# Designing an antibody against a Nocardia DUF7683 protein

The target was a DUF7683 domain-containing protein from Nocardia, possibly just one domain of it.

Target sequence: MRLVVTVFDNASAGLVEEVDVTAVGHESAAELLGVPFENLVYVQPLNSEQVSEISRRTGIALTVDTDKRSYFLEGQAEFPGETWPPVDADE

Starting antibody Fv (heavy chain H:, light chain L:, each numbered sequentially; target residues carry no prefix): VH: EVQLQQSGTVLARPGASVKMSCEASGYTFTNDFMHWLKKRPGQGLEWIGTIFAGIGITSYNQRFKGKAKLTAVTSTSTAYMELSSLTNEDSAVYYCTRKPKSSGPPFAFAYWGQGTTLTVSS VL: DIQMTQTTSSLSASLGDRVTISCRASQDALHFLTWYQQKPDGTVKLLIYYASKLASGVPSRFSGSGSGTDYSLTISNLEQEDVANYFCQQGLSPPITFGGGTKLEIK

Folding the sequences together gives this model.
């Protein structure tokens, strides 16, 4: 299971950024969010401290501006090198 | 090329248990979630739960805890759902579904099985 | 639980019309709102994800909008192939929940 931070612009409601943070570790992420491990299946709202801690643990730069942006942690499928959205080509 | 082939129609008695299957092909089964949905006539879909097939981690809708049990067999790329203590409320069409490939939202279902009809006669 | 409500169960419109289908969440869905098209043969197609992002291969006459508790699917320049059931889904809060659907017909 990949862990991804998704970032939305509060004004436009548009997706700004998706960042793979799987390196934070699944147990580490559950502990940081204070949720049971199985809840990583769901979208988890992140506060500024949690975003900063994920950035610190992974070494990945995440700009924190909760006045303008909303941050979430999502569990995703492990298909590296594939792009979203899906291609309608399985026929 | 992604295909989800579900097991056939099931007729069951109240109090019984049933196990239905969803055989997956065209993707890496072990690296993805499989979701299960319930559709009763005249009602919206209900989400039952999900399993990450390779490691067997499950999450259930609270309404289906104790009713549904999700499992996966990686050697055959097959997900299973067992429903127990059947009542007529369990009569429905059940779907297995999968989100799109990588980097998409976890609950955007793009690939659907054909459905399994369960009829529980009282 | 977040309840999803589509108050319009059926809708009739003419070819070339612009139609809007509404979906209301009982609480803020925070962009995690998905729209599906179910054809009469039962096949389901993902149309819109993250409230407004168009899925691959979906015609640009489909668009999604809204935020908070109120969301909409808009079909511009309605075509005969758009005859279907349209339903929304929230993906933010467990359990994942769906709207009851809006059946679109061409008159």
């Amino acid at each position: 299971m990949r862990l991804v931070v998704t970032v939305f612009d509060n004004a436009s409601a548009g997706l700004v950024e998706e960042v793979d943070v799987t390196a934070v570790g699944h147990e580490s992420a559950a502990e940081l969010l204070g949720v049971p491990f199985e809840n990583l299946v769901y979208v988890q709202p992140l506060n500024s401290e949690q975003v900063s801690e994920i950035s610190r643990r992974t070494g990945i730069a995440l700009t924190v501006d909760t006045d303008k942006r909303s941050y979430f942690l999502e569990g995703q499928a492990e298909f590296p090198g594939e792009t979203w959205p899906p291609v309608d080509a399985d026929e | 090329e992604v295909q989800l082939q579900q097991s056939g129609t099931v007729l069951a008695r109240p109090g019984a248990s049933v196990k239905m299957s969803c055989e997956a092909s065209g993707y890496t089964f072990t690296n993805d979630f499989m979701h299960w949905l319930k559709k009763r006539p005249g009602q919206g879909l209900e989400w039952i739960g999900t399993i990450f097939a390779g490691i067997g981690i499950t999450s259930y809708n609270q309404r289906f805890k104790g009713k549904a049990k999700l499992t996966a067999v990686t050697s055959t790329s097959t997900a299973y759902m067992e429903l127990s203590s059947l009542t007529n409320e369990d009569s429905a069409v059940y779907y297995c579904t999968r989100k799109p490939k990588s980097s998409g939202p976890p609950f955007a279902f793009a690939y659907w099985g054909q459905g399994t009809t369960l009829t529980v006669s009282s | 639980d977040i309840q999803m409500t589509q108050t319009t169960s059926s809708l009739s419109a003419s070819l070339g019309d612009r139609v809007t289908i509404s979906c209301r969440a009982s609480q803020d869905a925070l962009h995690f709102l998905t729209w599906y098209q179910q054809k009469p043969d039962g096949t389901v197609k993902l149309l819109i994800y993250y409230a407004s992002k168009l899925a691959s291969g979906v015609p640009s006459r489909f668009s999604g909008s809204g935020s908070g508790t109120d969301y909409s699917l808009t079909i511009s320049n309605l075509e005969q192939e758009d005859v279907a059931n349209y339903f929304c889904q929230q993906g933010l809060s467990p359990p994942i929940t769906f709207g009851g659907g809006t059946k679109l017909e061409i008159k």

All structures and outcomes here were computed rather than measured, with each mutation's effect inferred from a predicted model of the complex.

## CDR-H3 and CDR-L1

Round 1 tried H:G104Q + L:F32S, and the predicted effect on binding was strongly negative. H:G104, in CDR-H3, had grazed E74, Q76 and W84, while L:F32, in CDR-L1, had rested against F8, V43 and F72. The variant could not be placed reliably. Losing either glycine's flexibility or the aromatic ring could have been responsible.

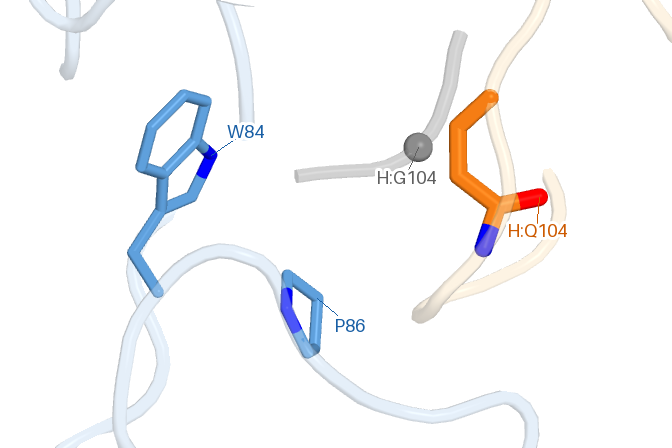
H:G104Q near W84 and P86, with the old side chain in gray, the new one in orange and target residues in blue. In every panel, a dashed line is a polar contact in that particular model; the description keeps to bonds found in a majority of the models.

With H:P106T, in round 2, the antibody may well bind less avidly, the model suggested. The proline had leaned on E74, and the threonine variant had no trustworthy pose. Proline's rigid ring may have been helping to shape CDR-H3.

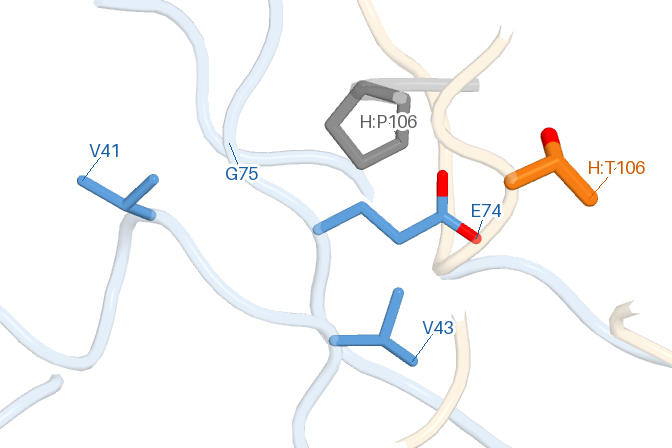
H:P106T laid onto the earlier design's pose, near V41, V43, E74 and G75.

Round 3 brought H:S103D, and the computed verdict was neutral. The serine had only skimmed E18, Q76 and W84, and the aspartate made no lasting contact, so little was given up. The starting antibody remained the working design.

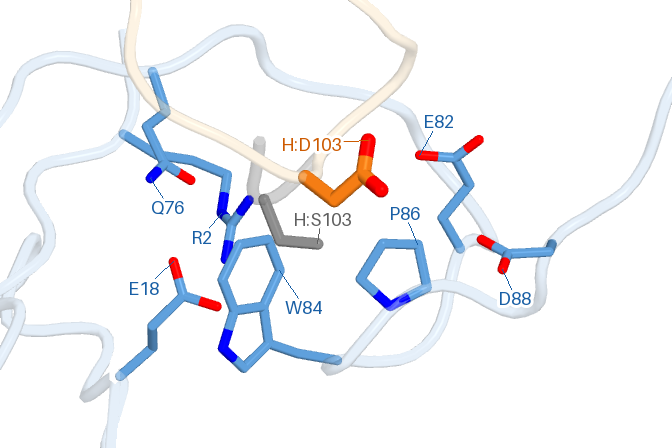
H:S103D with E18, Q76, E82 and W84 among the surrounding target residues.

## CDR-H1 and the A77–F79 stretch

After H:D32N in round 4, predicted binding was greatly improved. The CDR-H1 aspartate had touched A77 and F79, whereas the asparagine kept only A77. The pose shifted: H:I57 gained E38 and V41, and H:F33 traded M1 for A77. Asparagine is similar in shape but uncharged, so it may have relieved repulsion from E78 and other nearby acidic residues. This became the working design.

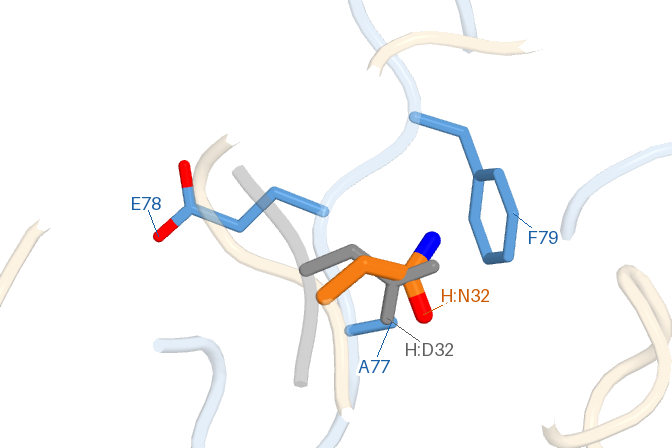
H:D32N beside A77, E78 and F79.

## CDR-H3 and the loops around it

Round 5's H:P105Y + L:L30V was predicted to bind far more loosely than the working design. H:P105 had brushed E74 and Q76, but the tyrosine found no stable partner, and the shorter valine in CDR-L1 hardly reached F72, which the leucine had rested on. The pose moved, and H:K99 lost a hydrogen bond to Q76. This round could not separate the two mutations.

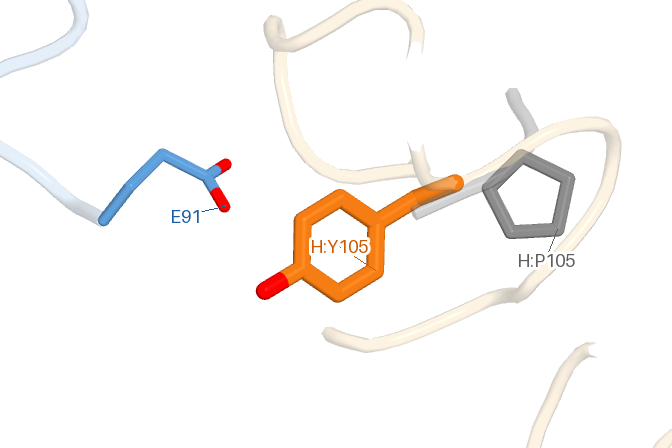
H:P105Y with E91, the old binder laid onto the new pose.

Given L:K53R in round 6, the complex was expected to be about as stable as before. In CDR-L2, arginine settled against L15, which lysine had only grazed. The charge was unchanged, and the closer contact apparently added little.

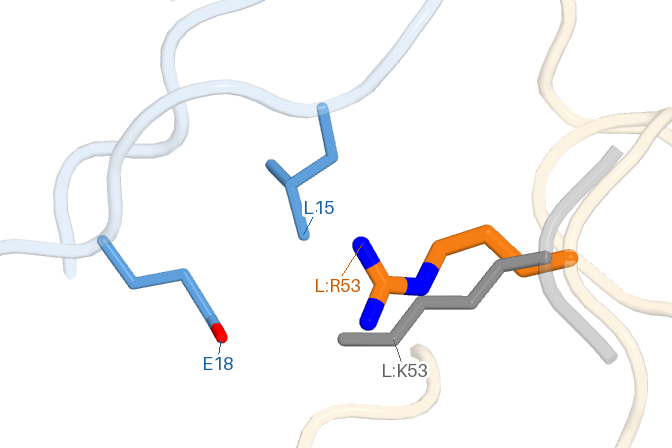
L:K53R near L15 and E18.

Round 7 paired H:F52Y + H:Y111N, with a sharply negative predicted effect. In CDR-H2, tyrosine met M1 just as phenylalanine had. In CDR-H3, asparagine lost the hydrogen bond from H:Y111 to the backbone of E91, and the H:K99–Q76 bond also disappeared. Those losses offered a plausible explanation, but the new hydroxyl at H:52 could not be ruled out.

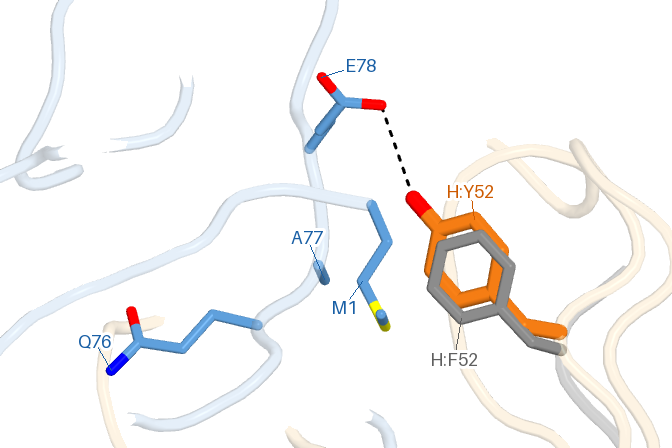
H:F52Y near M1, Q76, A77 and E78.

With L:L30R, round 8's antibody was predicted to bind much as before. Arginine lay against F72 as leucine had, its long aliphatic stem presumably standing in for the hydrophobic side chain.

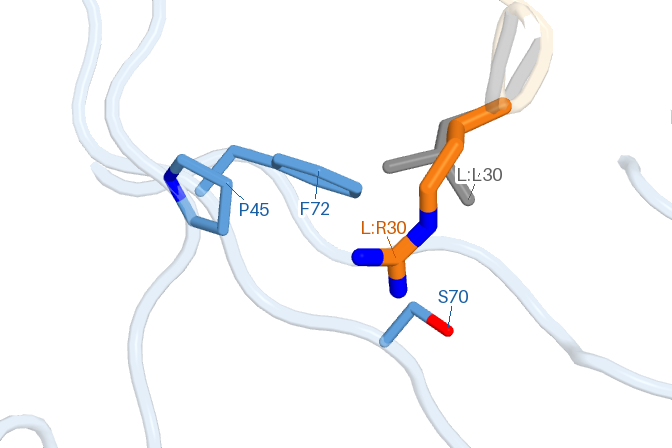
L:L30R near P45, S70 and F72.

Round 9 tested H:P105Y alone, and the computed verdict was strongly destabilizing. Where proline had brushed E74 and Q76, tyrosine made only glancing contact with F8, L15 and E74. H:K99 again lost its bond to Q76, and H:S103 left W84, suggesting that the bulky ring disturbed the loop. This mutation could have accounted for round 5 by itself.

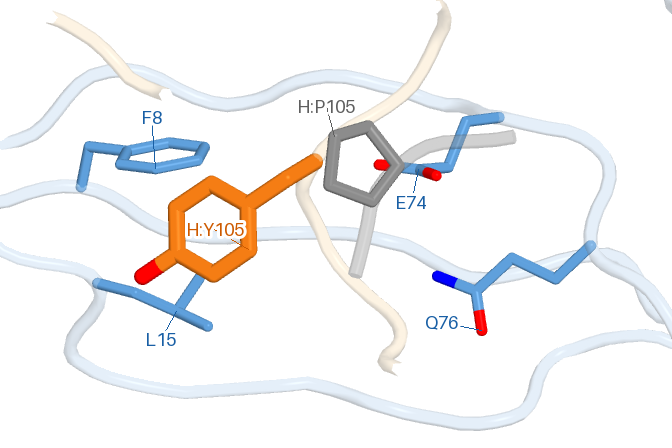
H:P105Y near F8, L15, E74 and Q76.

## CDR-H3 from the acidic tail to E74

After H:K101R in round 10, predicted binding was improved. Lysine had touched F79 and formed a salt bridge with E82. Arginine kept both, reached E91 and made a backbone hydrogen bond with D90. Its broad, positively charged head probably suited this acidic tail, and the mutation joined the working design.

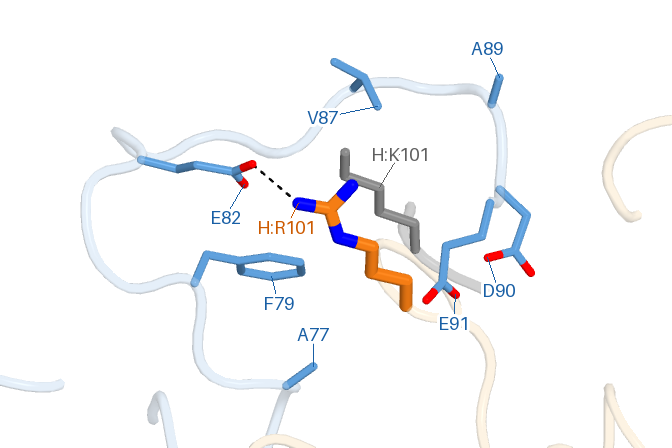
H:K101R with F79, E82, D90 and E91 among its neighbors.

Round 11's H:T58I + H:P105A was modelled as likely tighter than the working design, and both mutations were carried forward. H:58, in CDR-H2, still only grazed E38, and H:105 still only grazed E74. Elsewhere, H:I55 gained F37, H:T28 gained P80 and H:R101 gained P86, while other contacts with E74 and Q76 lapsed. The mutated residues' own contacts did not explain the gain, and neither mutation could be credited alone. Still, H:105 accommodated alanine where tyrosine had fared badly, hinting that size mattered.

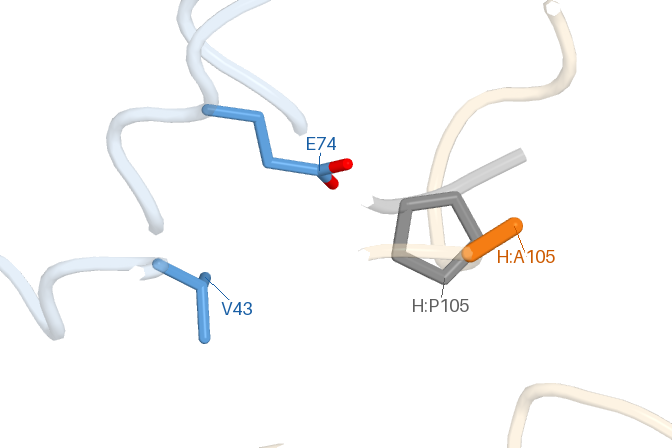
H:P105A near V43 and E74.

## The surface around V41 and Y42

Given H:F33L in round 12, the complex was expected to be far less stable. The CDR-H1 phenylalanine had spanned M1, V41, G75 and Q76, but leucine retained only V41. H:S103 replaced H:K99 as the hydrogen-bond partner of Q76. Hydrophobicity alone seemed insufficient at a site that the broad, flat ring had covered.

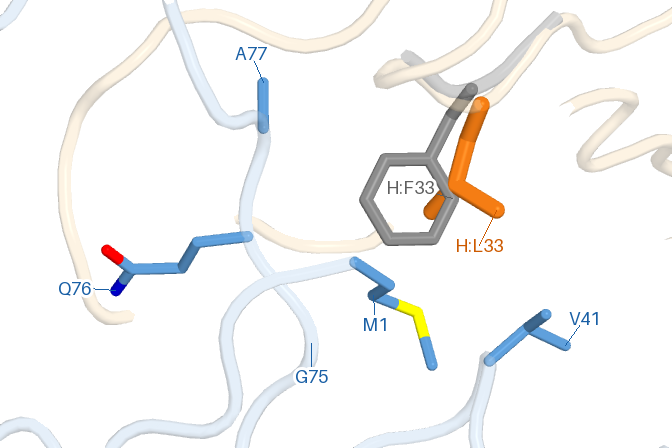
H:F33L among M1, V41, G75, Q76 and A77.

In round 13, the predicted effect of H:S59E was neutral. The CDR-H2 serine had hydrogen-bonded to Y42, and glutamate preserved that bond while also touching E38, V41 and Y42. Placing an acid beside E38 may have offset the extra contact.

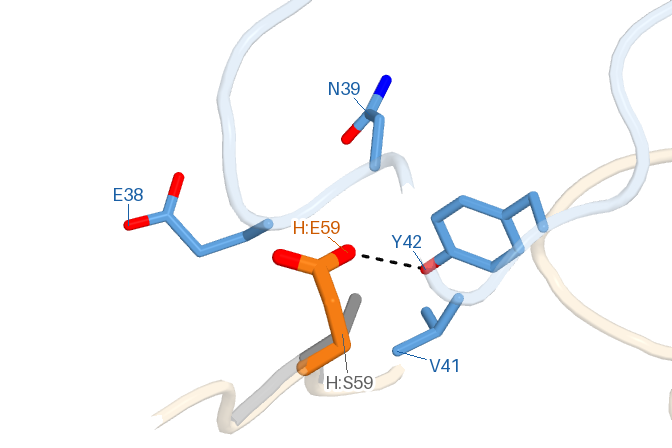
H:S59E near E38, N39, V41 and Y42.

With H:S59T, in round 14, the model suggested that the antibody may well bind just as before. Threonine kept the Y42 bond and leaned on E38 and Y42. Added contact again brought no clear benefit, this time without any charge, so the position may simply have been permissive.

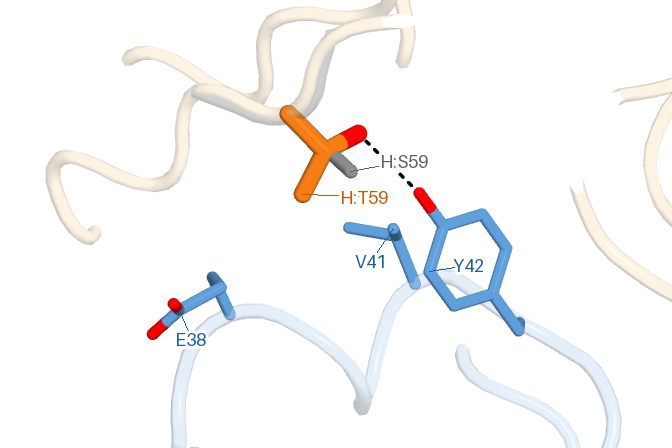
H:S59T near E38, V41 and Y42.

## The light chain and the interface edges

Round 15 revisited L:K53R on the updated working design, and the computed verdict was again neutral. Lysine and arginine both merely skimmed F8, A13, G14 and L15, as might be expected of a peripheral position.

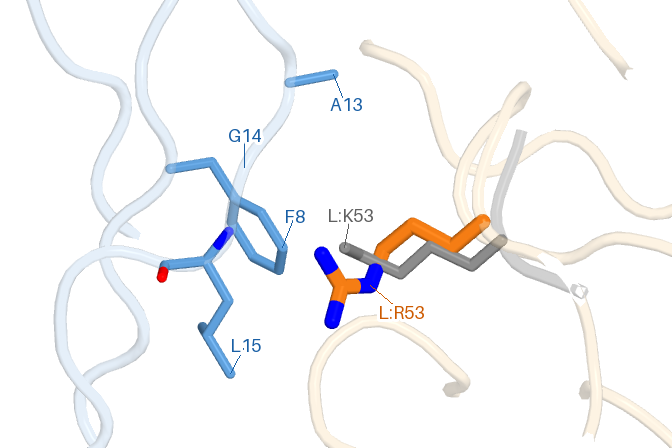
L:K53R near F8, A13, G14 and L15.

After H:S59R + H:R101K in round 16, predicted binding was essentially unchanged. H:R59 gave up serine's bond to Y42 but still touched that residue, formed a salt bridge with E38 and hydrogen-bonded to N39. Restoring lysine at H:101 kept F79 and the E82 salt bridge, exchanging P86 for E91. Given round 10, a gain at H:59 might have masked a loss at H:101, though the pair could not establish that.

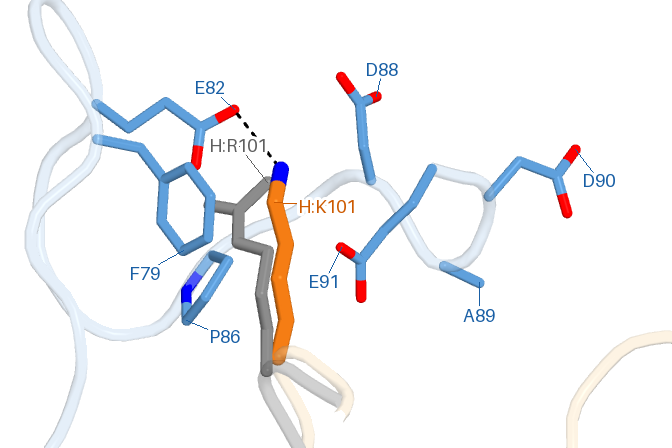
H:R101K with F79, E82, P86 and E91 among its neighbors.

Round 17's L:F32Y was modelled as likely looser than the working design. Tyrosine kept phenylalanine's contacts with V43 and F72 and added a hydrogen bond to E74, but Q76 again switched from H:K99 to H:S103. The new bond may not have repaid the cost of putting a hydroxyl into a largely nonpolar patch.

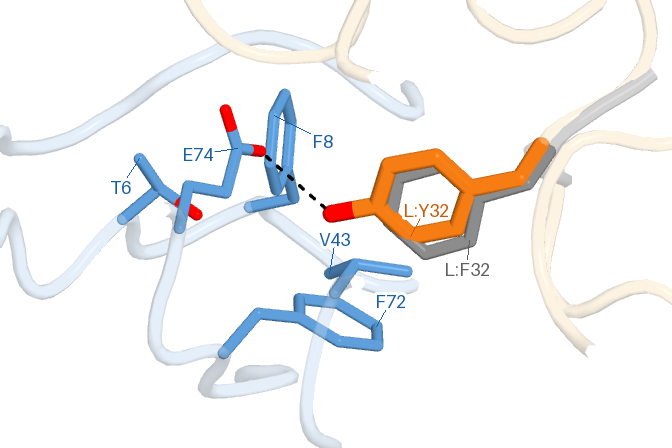
L:F32Y among T6, F8, V43, F72 and E74.

Given L:Y50R + L:S56T in round 18, the complex was expected to stay about as stable. In CDR-L2, tyrosine had rested on F8 and A13, while arginine kept F8 and hydrogen-bonded to the A13 backbone. Threonine pressed closer to D90 than serine had. The pair seemed to exchange contacts without net benefit and was not adopted.

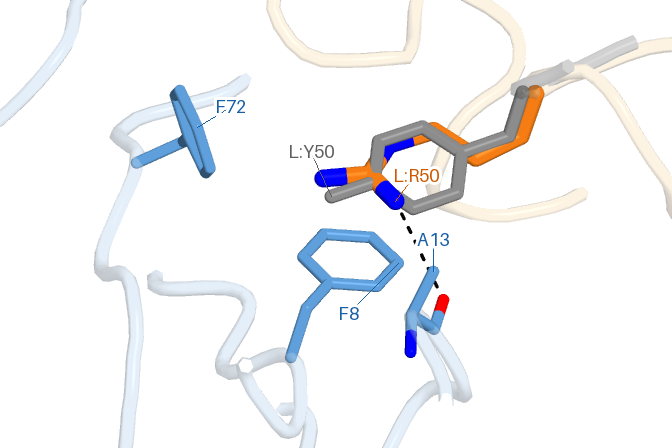
L:Y50R near F8, A13 and F72.

## What this target wants

The best design was the one from round 11, carrying H:D32N + H:T58I + H:K101R + H:P105A. Its interface was confidently modelled, and its predicted binding was far better than the starting antibody's.

Final sequences: VH: EVQLQQSGTVLARPGASVKMSCEASGYTFTNNFMHWLKKRPGQGLEWIGTIFAGIGIISYNQRFKGKAKLTAVTSTSTAYMELSSLTNEDSAVYYCTRKPRSSGAPFAFAYWGQGTTLTVSS VL: DIQMTQTTSSLSASLGDRVTISCRASQDALHFLTWYQQKPDGTVKLLIYYASKLASGVPSRFSGSGSGTDYSLTISNLEQEDVANYFCQQGLSPPITFGGGTKLEIK

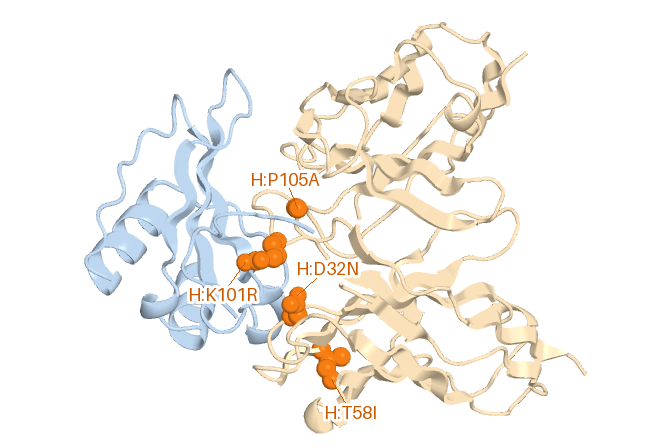
The whole final complex, with the target in pale blue, the binder in pale orange and side chains that differ from the start as orange spheres.

The predictions favored nonpolar contact across the middle of the interface, with phenylalanine at H:33 covering M1, V41, G75 and Q76, and at L:32 against V43 and F72. Hydrophobic H:I55, H:I57 and H:F107 covered the F37–Y42 surface, although they were never varied.

Toward the acidic stretch from E78 onward, the predictions favored neutral asparagine over aspartate at H:32, and arginine at H:101 facing F79 and E82. CDR-H3 did best with a small residue at H:105 and proline at H:106. The H:K99–Q76 hydrogen bond also looked worth preserving, since its loss repeatedly accompanied weaker predicted binding.

The single mutations to avoid were H:F33L, H:P105Y, H:P106T and L:F32Y, while H:G104Q + L:F32S and H:F52Y + H:Y111N were disfavored as pairs. H:59, H:103, L:53 and L:30 tolerated the single substitutions tried there, but extra contact at such positions did not by itself improve predicted binding.